A phenylalanine stands out on this face of the target, an HxlR-family DNA-binding transcriptional regulator from Actinomycetes. Its hydrophobic ring lies among largely polar neighbours, including arginines, lysines and serines.

Target sequence: MGATDHLLCPAAKAMELFDERWTLLVVRELVLGSKRFNELRRQLPEVSPSVLSKRLHRLAITGIVRKSMVDGDVHYVLTEAGRDLRPVVEALGAWGARWLESTDDASARS

Starting minibinder, 92 residues: STPEEEEEAENDRVYEENSKEAKEFAEKQLEKVLKDLTPENADELIKKAVEALEKQAKEKLGKAKNIGQAPLIPAIYDDEAADLRSRVRKAL

In silico complex, binder last:
Amino acid sequence: MGATDHLLCPAAKAMELFDERWTLLVVRELVLGSKRFNELRRQLPEVSPSVLSKRLHRLAITGIVRKSMVDGDVHYVLTEAGRDLRPVVEALGAWGARWLESTDDASARS
Amino acid sequence: STPEEEEEAENDRVYEENSKEAKEFAEKQLEKVLKDLTPENADELIKKAVEALEKQAKEKLGKAKNIGQAPLIPAIYDDEAADLRSRVRKAL
């Protein structure tokens, strides 16, 4: 068996999703509320449209995100499985706030 | 740059071109709506304009065969439809 065979445990499966850059931050934005595509782009300006679209597509295929009508317009929303990621993203943010400095501060320390 | 980075850059250029085209198309639909708009027919006129946007999106999607481009076209047109609805409601 190859070295990767043990990566199929539930945590390893979750890491396959989260290992793609920006994926968890997209989830975090949707924890804050449903959003149209361009609303996500404005909240994540470093993410290009093609990358954002790929992340949303992957999240849809895996059952974390879906499209829904909100006030007559198409929005991206979290599914039940996606909403269960709220404590994960909140814990990650709390840890980052406690132990990591802003990008500007980090570049200045060395 | 890598081939993957070059594809993403090309897809982003395609996004910008399609976004401009979608915005121009949406403006034409908006002009049609505003010409006859009343509080009583607003929902029906919006529905027709949104259906025109959806038809345009399907036609553009048929030309975008790159797997990275396919989800972009509906995203563009869904946002234009939302913007059109908001602008019509503000005109009332």

That phenylalanine is Phe37, and the binder meets the surface around it with helices 1 and 3. Every structure and outcome here is computed, not measured: effects on binding are read from models of the complex. Each variant is made from, and compared with, the best binder so far, called the parent.

## Pro74Tyr, Asp79Thr and Arg85Gln

On binder helix 3, Pro74 grazes target Lys67, Asp79 engages target Arg36 and Asn38, and Arg85 meets target Gly72 and Asp73. Is the variant with Pro74Tyr, Asp79Thr and Arg85Gln predicted to bind more strongly than the parent?

Prediction: No, far more weakly. No reliable binding arrangement emerges. Removing two salt-bridging side chains may contribute, but the mutations' effects cannot be separated.

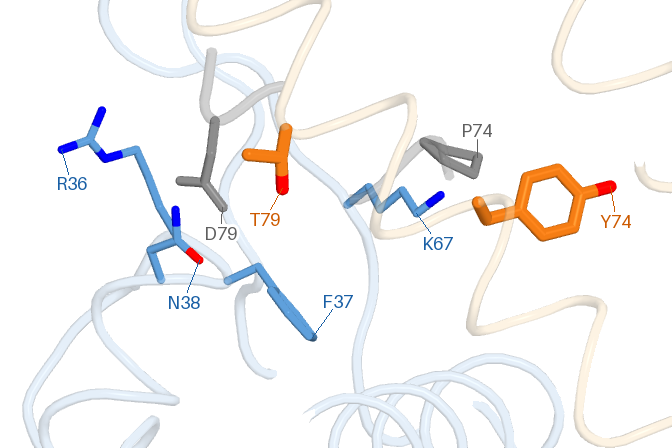
Asp79Thr and Pro74Tyr, with old side chains in gray, new ones in orange, and target Arg36, Phe37, Asn38 and Lys67 in blue. These views use one predicted model apiece and draw its polar contacts as dashes; the description keeps to bonds found in a majority of the models.

## Asn11Gln, Tyr15Glu and Ala75Phe

On helix 1, Asn11 brushes target Ser50, while Tyr15 rests against target Phe37, Arg41 and Pro49 and hydrogen-bonds to target Asn38 and Arg41. Ala75, on helix 3, also meets target Phe37. Assume we introduce Asn11Gln, Tyr15Glu and Ala75Phe. Is binding predicted to drop?

Prediction: Yes, steeply. The binder's placement becomes uncertain. Losing the tyrosine ring or crowding target Phe37 could each be responsible.

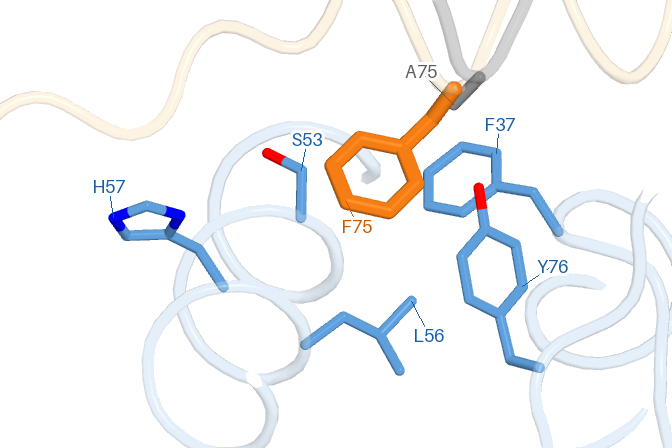
Ala75Phe beside target Phe37, Ser53, Leu56, His57 and Tyr76.

## Asp12Leu, Asp78Tyr and Asp79Tyr

Asp12, on helix 1, hydrogen-bonds to target Ser48 and Ser50. On helix 3, Asp78 and Asp79 form salt bridges with target Lys67 and Arg36, respectively. Rank the variant with Asp12Leu, Asp78Tyr and Asp79Tyr against the parent: which is expected to bind more strongly?

Prediction: The parent, by a wide margin. The variant has no convincing docked position, plausibly because three small acids suited to polar partners give way to larger, uncharged groups.

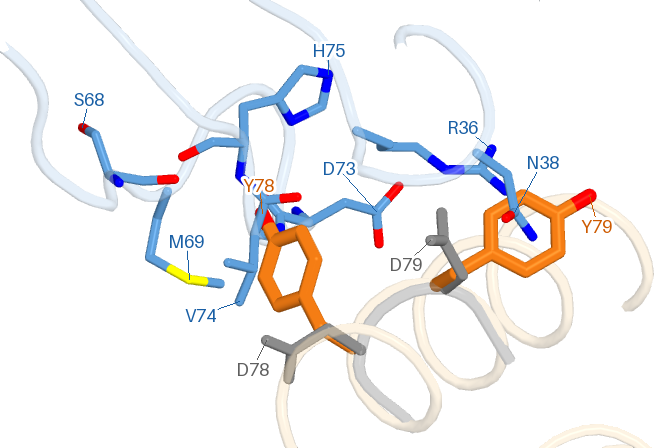
Asp78Tyr and Asp79Tyr overlaid on the parent's pose, near target Arg36, Asn38, Asp73 and Val74.

## Asp83Glu

Asp83, on helix 3, forms a salt bridge with target Arg36. Does Asp83Glu reduce predicted affinity?

Prediction: No, it stays about the same, and the parent is kept. Glu83 only skims target Arg36, while binder Asp79 trades its own bridge to that arginine for a hydrogen bond to target Asn38. These polar contacts seem able to rearrange at little cost.

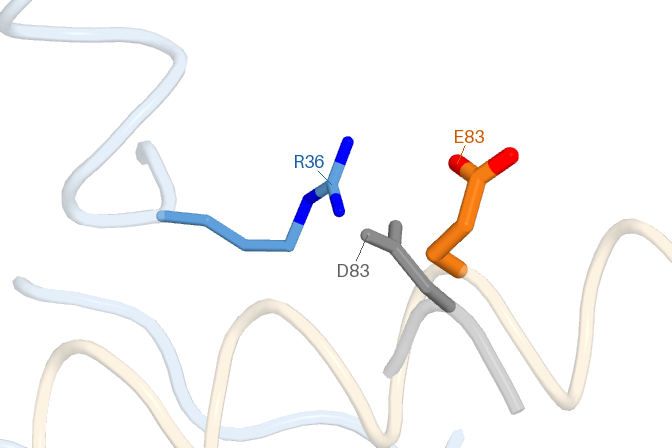
Asp83Glu beside target Arg36.

## Asp79Trp

Besides pairing with target Arg36, binder Asp79 nestles against target Asn38 and hydrogen-bonds to its backbone. Is the Asp79Trp variant modelled as a stronger binder than the parent?

Prediction: No, much weaker. The complex cannot be modelled with confidence. A short carboxylate can accept a hydrogen bond from a backbone amide, whereas tryptophan cannot take that role and is probably too bulky.

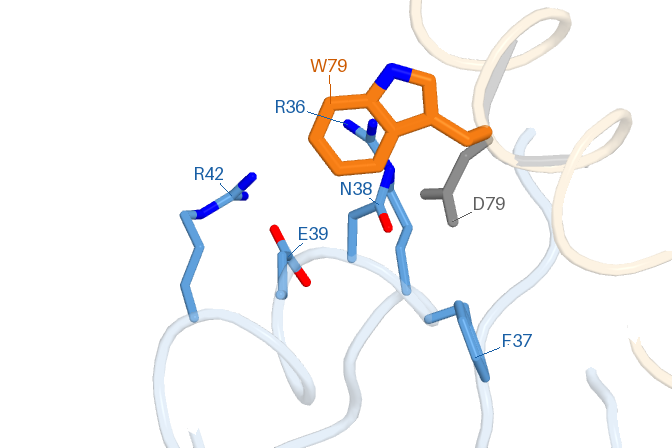
Asp79Trp overlaid on the parent's pose, near target Arg36, Phe37, Asn38, Glu39 and Arg42.

## Glu16Ala

Glu16, on helix 1, makes only glancing contact with target Arg41. Suppose we introduce Glu16Ala. Is binding predicted to fall?

Prediction: No, it stays roughly level, and the mutation is not carried forward. Ala16 has no lasting target contact. An acid near an arginine apparently adds little when the two scarcely meet.

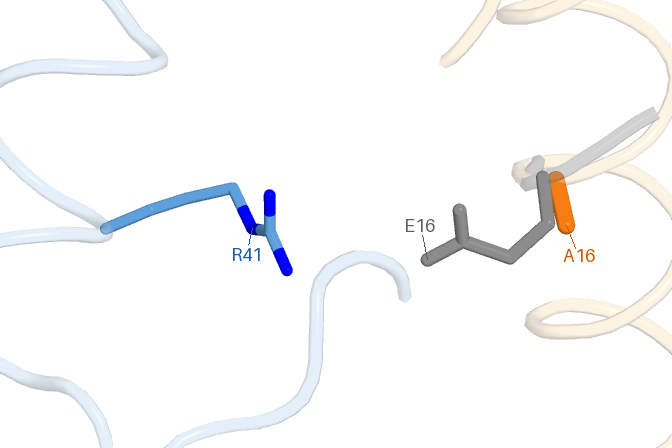
Glu16Ala beside target Arg41.

## Leu72Val

Leu72, on helix 3, lies across target Pro49, Ser50 and Ser53. Set Leu72Val against the parent: which has the stronger predicted binding?

Prediction: The parent. Val72 reaches only target Ser53, suggesting that the shorter side chain covers too little of this patch.

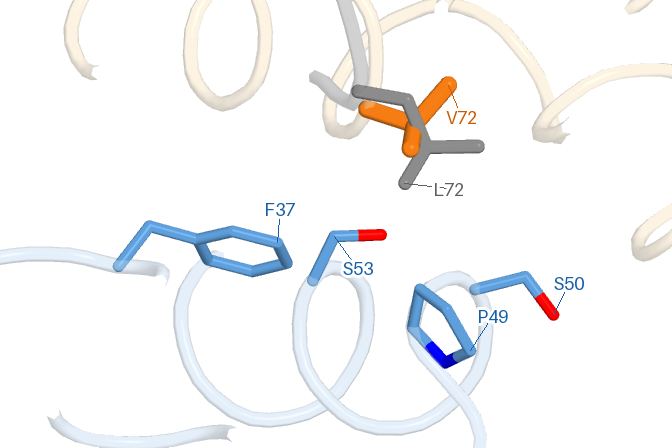
Leu72Val with target Phe37, Pro49, Ser50 and Ser53.

## Asp12Ser, Tyr15Ser and Glu16Asp

Along helix 1, Asp12 bonds to target Ser48 and Ser50, Tyr15 covers target Phe37, Arg41 and Pro49, and Glu16 grazes that arginine. Do Asp12Ser, Tyr15Ser and Glu16Asp together reduce computed affinity?

Prediction: Yes, greatly. No dependable pose remains. All three side chains shrink, so the helix may no longer reach its partners.

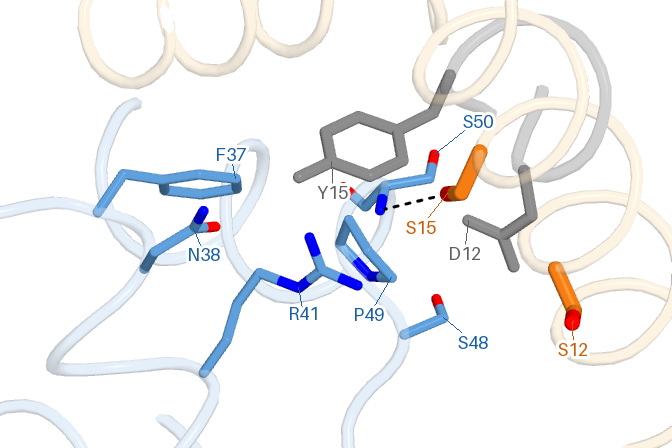
Tyr15Ser and Asp12Ser with target Phe37, Asn38, Arg41, Ser48, Pro49 and Ser50.

## Arg85Gln

Binder Arg85 reaches a target loop, leaning on Gly72, hydrogen-bonding to its backbone and forming a salt bridge with neighbouring Asp73. Is the Arg85Gln variant expected to bind more strongly than the parent?

Prediction: No, more weakly. Gln85 keeps the backbone bond and hydrogen-bonds to target Asp73, but the charge pairing and the packing are gone. A neutral hydrogen bond seems an incomplete substitute.

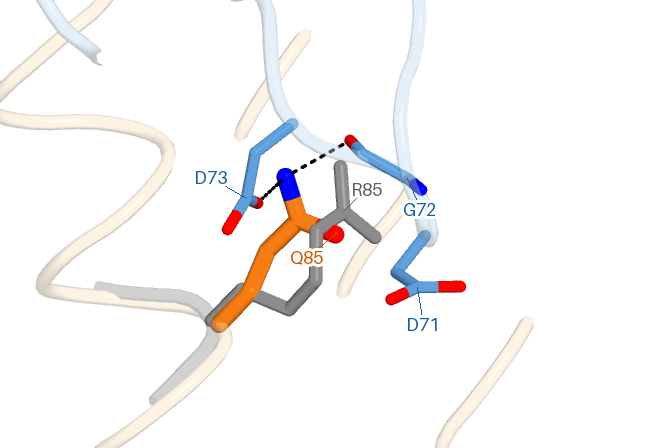
Arg85Gln with target Asp71, Gly72 and Asp73.

## Tyr15Phe, Glu16His and Leu72Glu

Binder Tyr15 combines ring packing with hydrogen bonds to target Asn38 and Arg41. Binder Glu16 brushes that arginine, and binder Leu72 covers target Pro49, Ser50 and Ser53. Assume we make Tyr15Phe, Glu16His and Leu72Glu. Is binding predicted to drop?

Prediction: No, it holds about level, and the parent stays. Phe15 still sits against target Phe37, Arg41 and Pro49, without the tyrosine's hydrogen bonds. His16 has no stable contact, Glu72 just grazes target Ser50 and Ser53, and binder Asp12 loses its serine hydrogen bonds.

The ring may matter more than the hydroxyl. The contacts do not explain why so many losses are tolerated when Leu72Val is not.

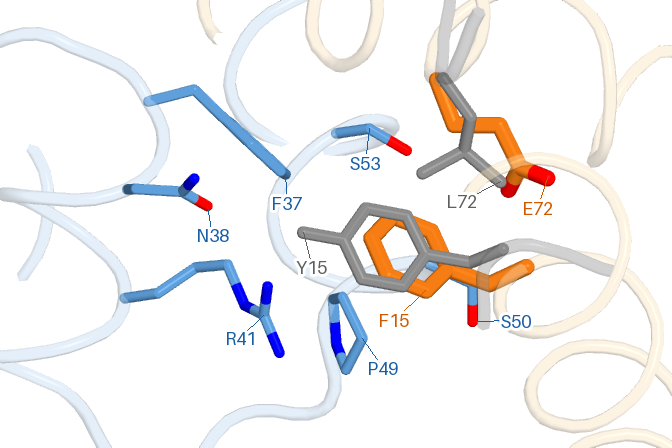
Tyr15Phe and Leu72Glu with target Phe37, Asn38, Arg41, Pro49, Ser50 and Ser53.

## Tyr15Met

The ring of binder Tyr15 sits among target Phe37, Arg41 and Pro49. Is the Tyr15Met variant predicted to be a stronger binder than the parent?

Prediction: No, far weaker. The binder finds no well-defined position. Given the phenylalanine result, hydrophobicity alone seems insufficient: a flat, rigid ring probably fits these neighbours better than a flexible chain.

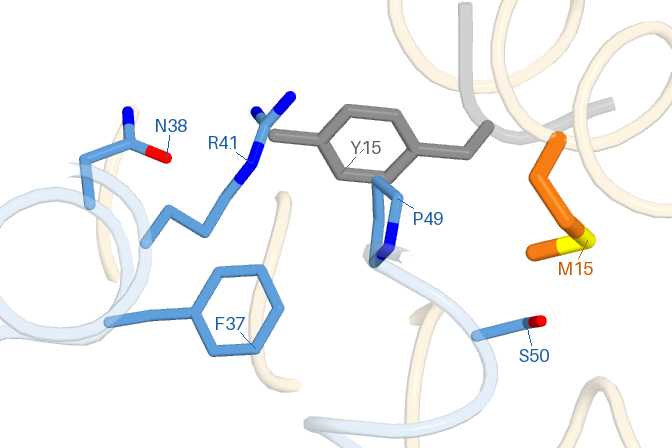
Tyr15Met with target Phe37, Asn38, Arg41, Pro49 and Ser50.

## Glu8Ala, Asp12Asn and Ala82Ile

On helix 1, Glu8 pairs with target Lys54, and Asp12 with target Ser48 and Ser50. Ala82, on helix 3, tucks against target Arg36 and Asp73. Suppose we introduce Glu8Ala, Asp12Asn and Ala82Ile. Is binding expected to fall?

Prediction: Yes, sharply. The modelled arrangement is too uncertain to interpret. Lost charge on helix 1 and added bulk at binder position 82 are both possible causes.

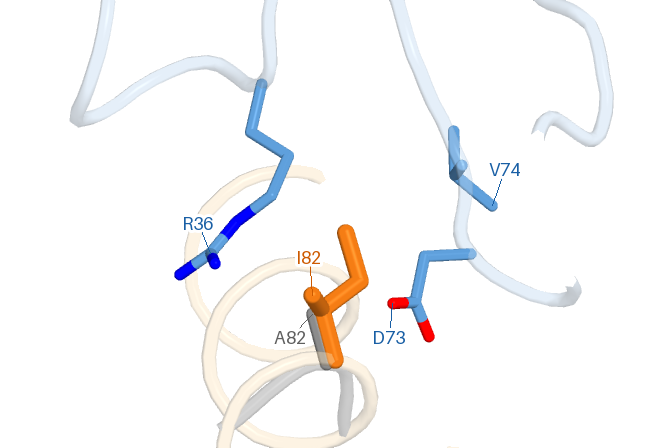
Ala82Ile overlaid on the parent's pose, near target Arg36, Asp73 and Val74.

## Asp78Trp

Binder Asp78 forms a salt bridge with target Lys67 and touches target Val74. Rank Asp78Trp against the parent: which is modelled to bind more strongly?

Prediction: The parent, by far. Trp78 lies against both target residues but cannot make the salt bridge. Binder Asp79 gains a hydrogen bond to target Asn38, while binder Tyr15 loses one to target Arg41. Bulk apparently cannot replace a compact, complementary charge here.

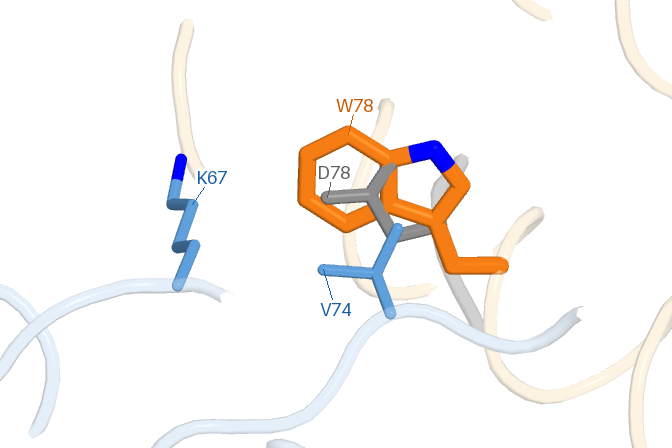
Asp78Trp with target Lys67 and Val74.

## Asp12Glu, Leu72Asp and Arg85Glu

Binder Asp12 and Leu72 both meet the patch around target Ser50, and binder Arg85 pairs with target Asp73. Do Asp12Glu, Leu72Asp and Arg85Glu lower predicted affinity?

Prediction: Yes, severely. No trustworthy complex results. Placing an acid opposite target Asp73 probably causes repulsion, though the other mutations may contribute too.

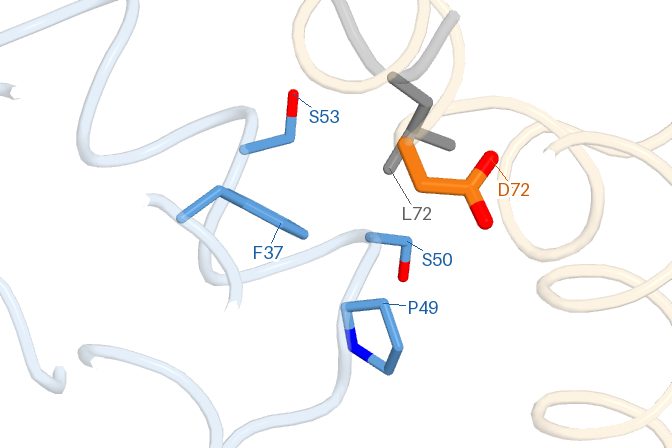
Leu72Asp with target Phe37, Pro49, Ser50 and Ser53.

## Tyr15Leu, Glu16Asp and Asp78Asn

In the binder, Tyr15 covers target Phe37, Arg41 and Pro49, Glu16 skims that arginine, and Asp78 pairs with target Lys67. Is the variant with Tyr15Leu, Glu16Asp and Asp78Asn computed to bind more strongly than the parent?

Prediction: No, much more weakly. Its position on the target is unresolved. Losing both the ring and the charge pair is a likely reason, consistent with Tyr15Met and Asp78Trp.

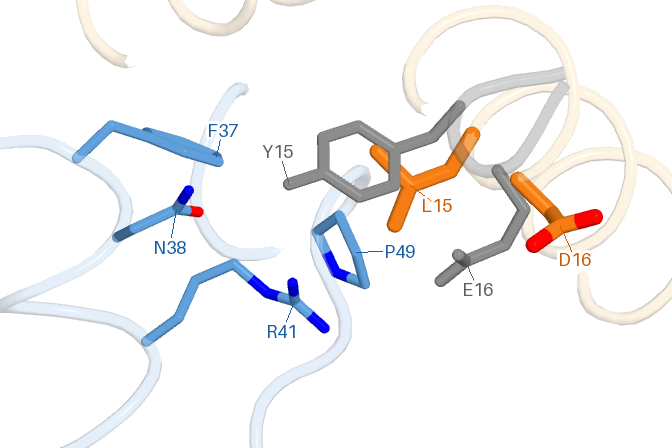
Tyr15Leu and Glu16Asp overlaid on the parent's pose, near target Phe37, Asn38, Arg41 and Pro49.

## Ala70Ile

Ala70, on helix 3, makes no sustained contact with the target. Assume we introduce Ala70Ile. Is binding predicted to drop?

Prediction: No, it rises greatly, and this variant becomes the parent. Ile70 has no sustained target contact either. Elsewhere in the binder, Glu4 gains a salt bridge with target Lys54, Asp79 gains a hydrogen bond to target Asn38, and Leu72 comes away from target Ser50.

Direct contacts cannot explain the effect. The larger hydrophobic side chain may improve the binder's own packing and adjust how its helices face the target.

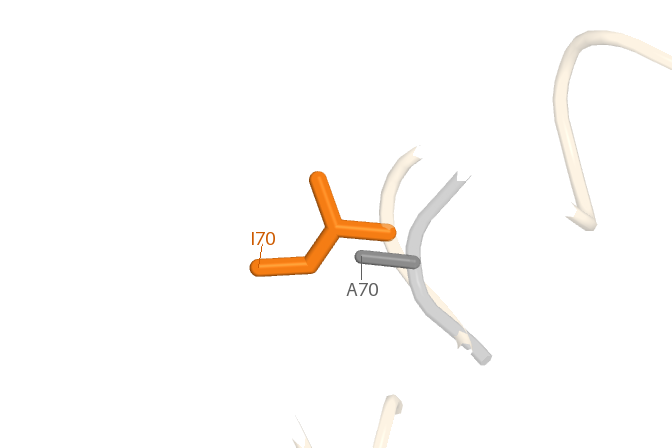
Ala70Ile, with no target residue near enough to draw.

## Glu8Leu, Ile67Glu and Pro71Leu

In the parent, now carrying Ile70, Glu8 pairs with target Lys54, touches target Val51 and hydrogen-bonds through its own backbone to target Ser50. On helix 3, Ile67 lacks a steady target partner and Pro71 rests against target His57. Rank the variant with Glu8Leu, Ile67Glu and Pro71Leu against this parent: which is expected to bind more strongly?

Prediction: The variant appears stronger, and all three mutations are kept. Leu8 retains the backbone bond and settles against target Ser50, Glu67 hydrogen-bonds to target His57, and Leu71 spans target Ser53 and His57. Binder Leu72 regains target Ser50 but loses a backbone hydrogen bond to target Ser53, and binder Asp79 loses contact with target Phe37.

Fuller coverage of this target helix may explain the gain, with binder Glu4 still pairing with target Lys54, but no single mutation can take the credit.

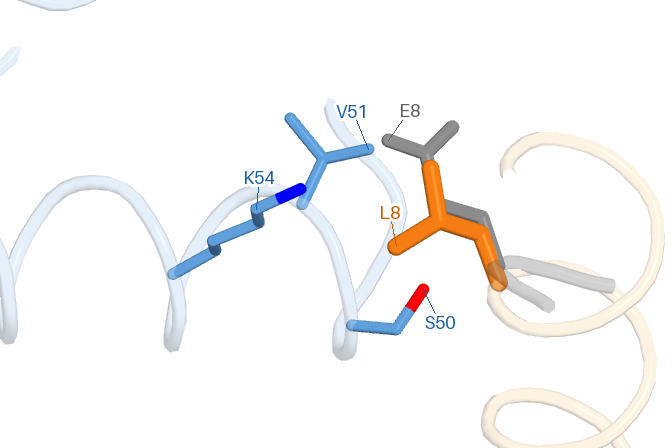
Glu8Leu with target Ser50, Val51 and Lys54.

## What this target wants

The best design carries Glu8Leu, Ile67Glu, Ala70Ile and Pro71Leu. Its interface is confidently modelled, and its predicted binding is far better than the starting design's.

Final sequence: STPEEEELAENDRVYEENSKEAKEFAEKQLEKVLKDLTPENADELIKKAVEALEKQAKEKLGKAKNEGQILLIPAIYDDEAADLRSRVRKAL

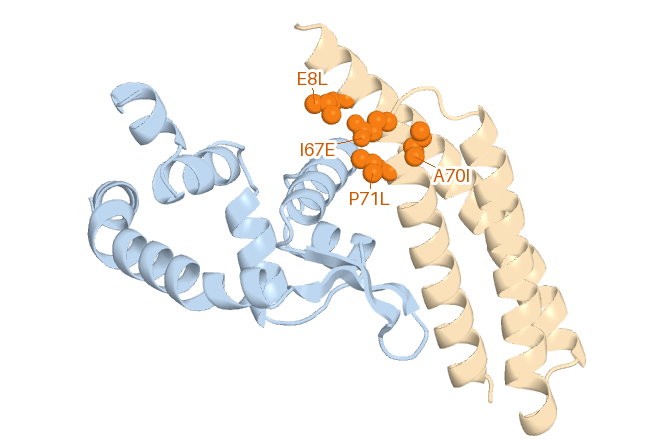
The whole final complex, with the target in pale blue, the binder in pale orange and side chains that differ from the start as orange spheres.

The predictions favor an aromatic ring at binder position 15, against target Phe37, Arg41 and Pro49. On helix 3, they favor aspartates at 78 and 79, facing target Lys67 and Asn38, and arginine at 85 for target Asp73. Leucine does better than valine at binder position 72, although glutamate is tolerated in one combination. The best design also keeps Asp12 against target Ser48 and Ser50, along with small alanines at 75 and 82, though none of these is tested alone.

Around that core, the predictions favor isoleucine at binder position 70, outside the contact surface, and Leu8, Glu67 and Leu71 as a group along the target helix bearing Ser50 and His57. Binder position 16 tolerates alanine, and 83 tolerates glutamate. The models argue against removing the ring at binder position 15, replacing either acid at 78 or 79 with a bulky aromatic, or giving up the positive charge at 85.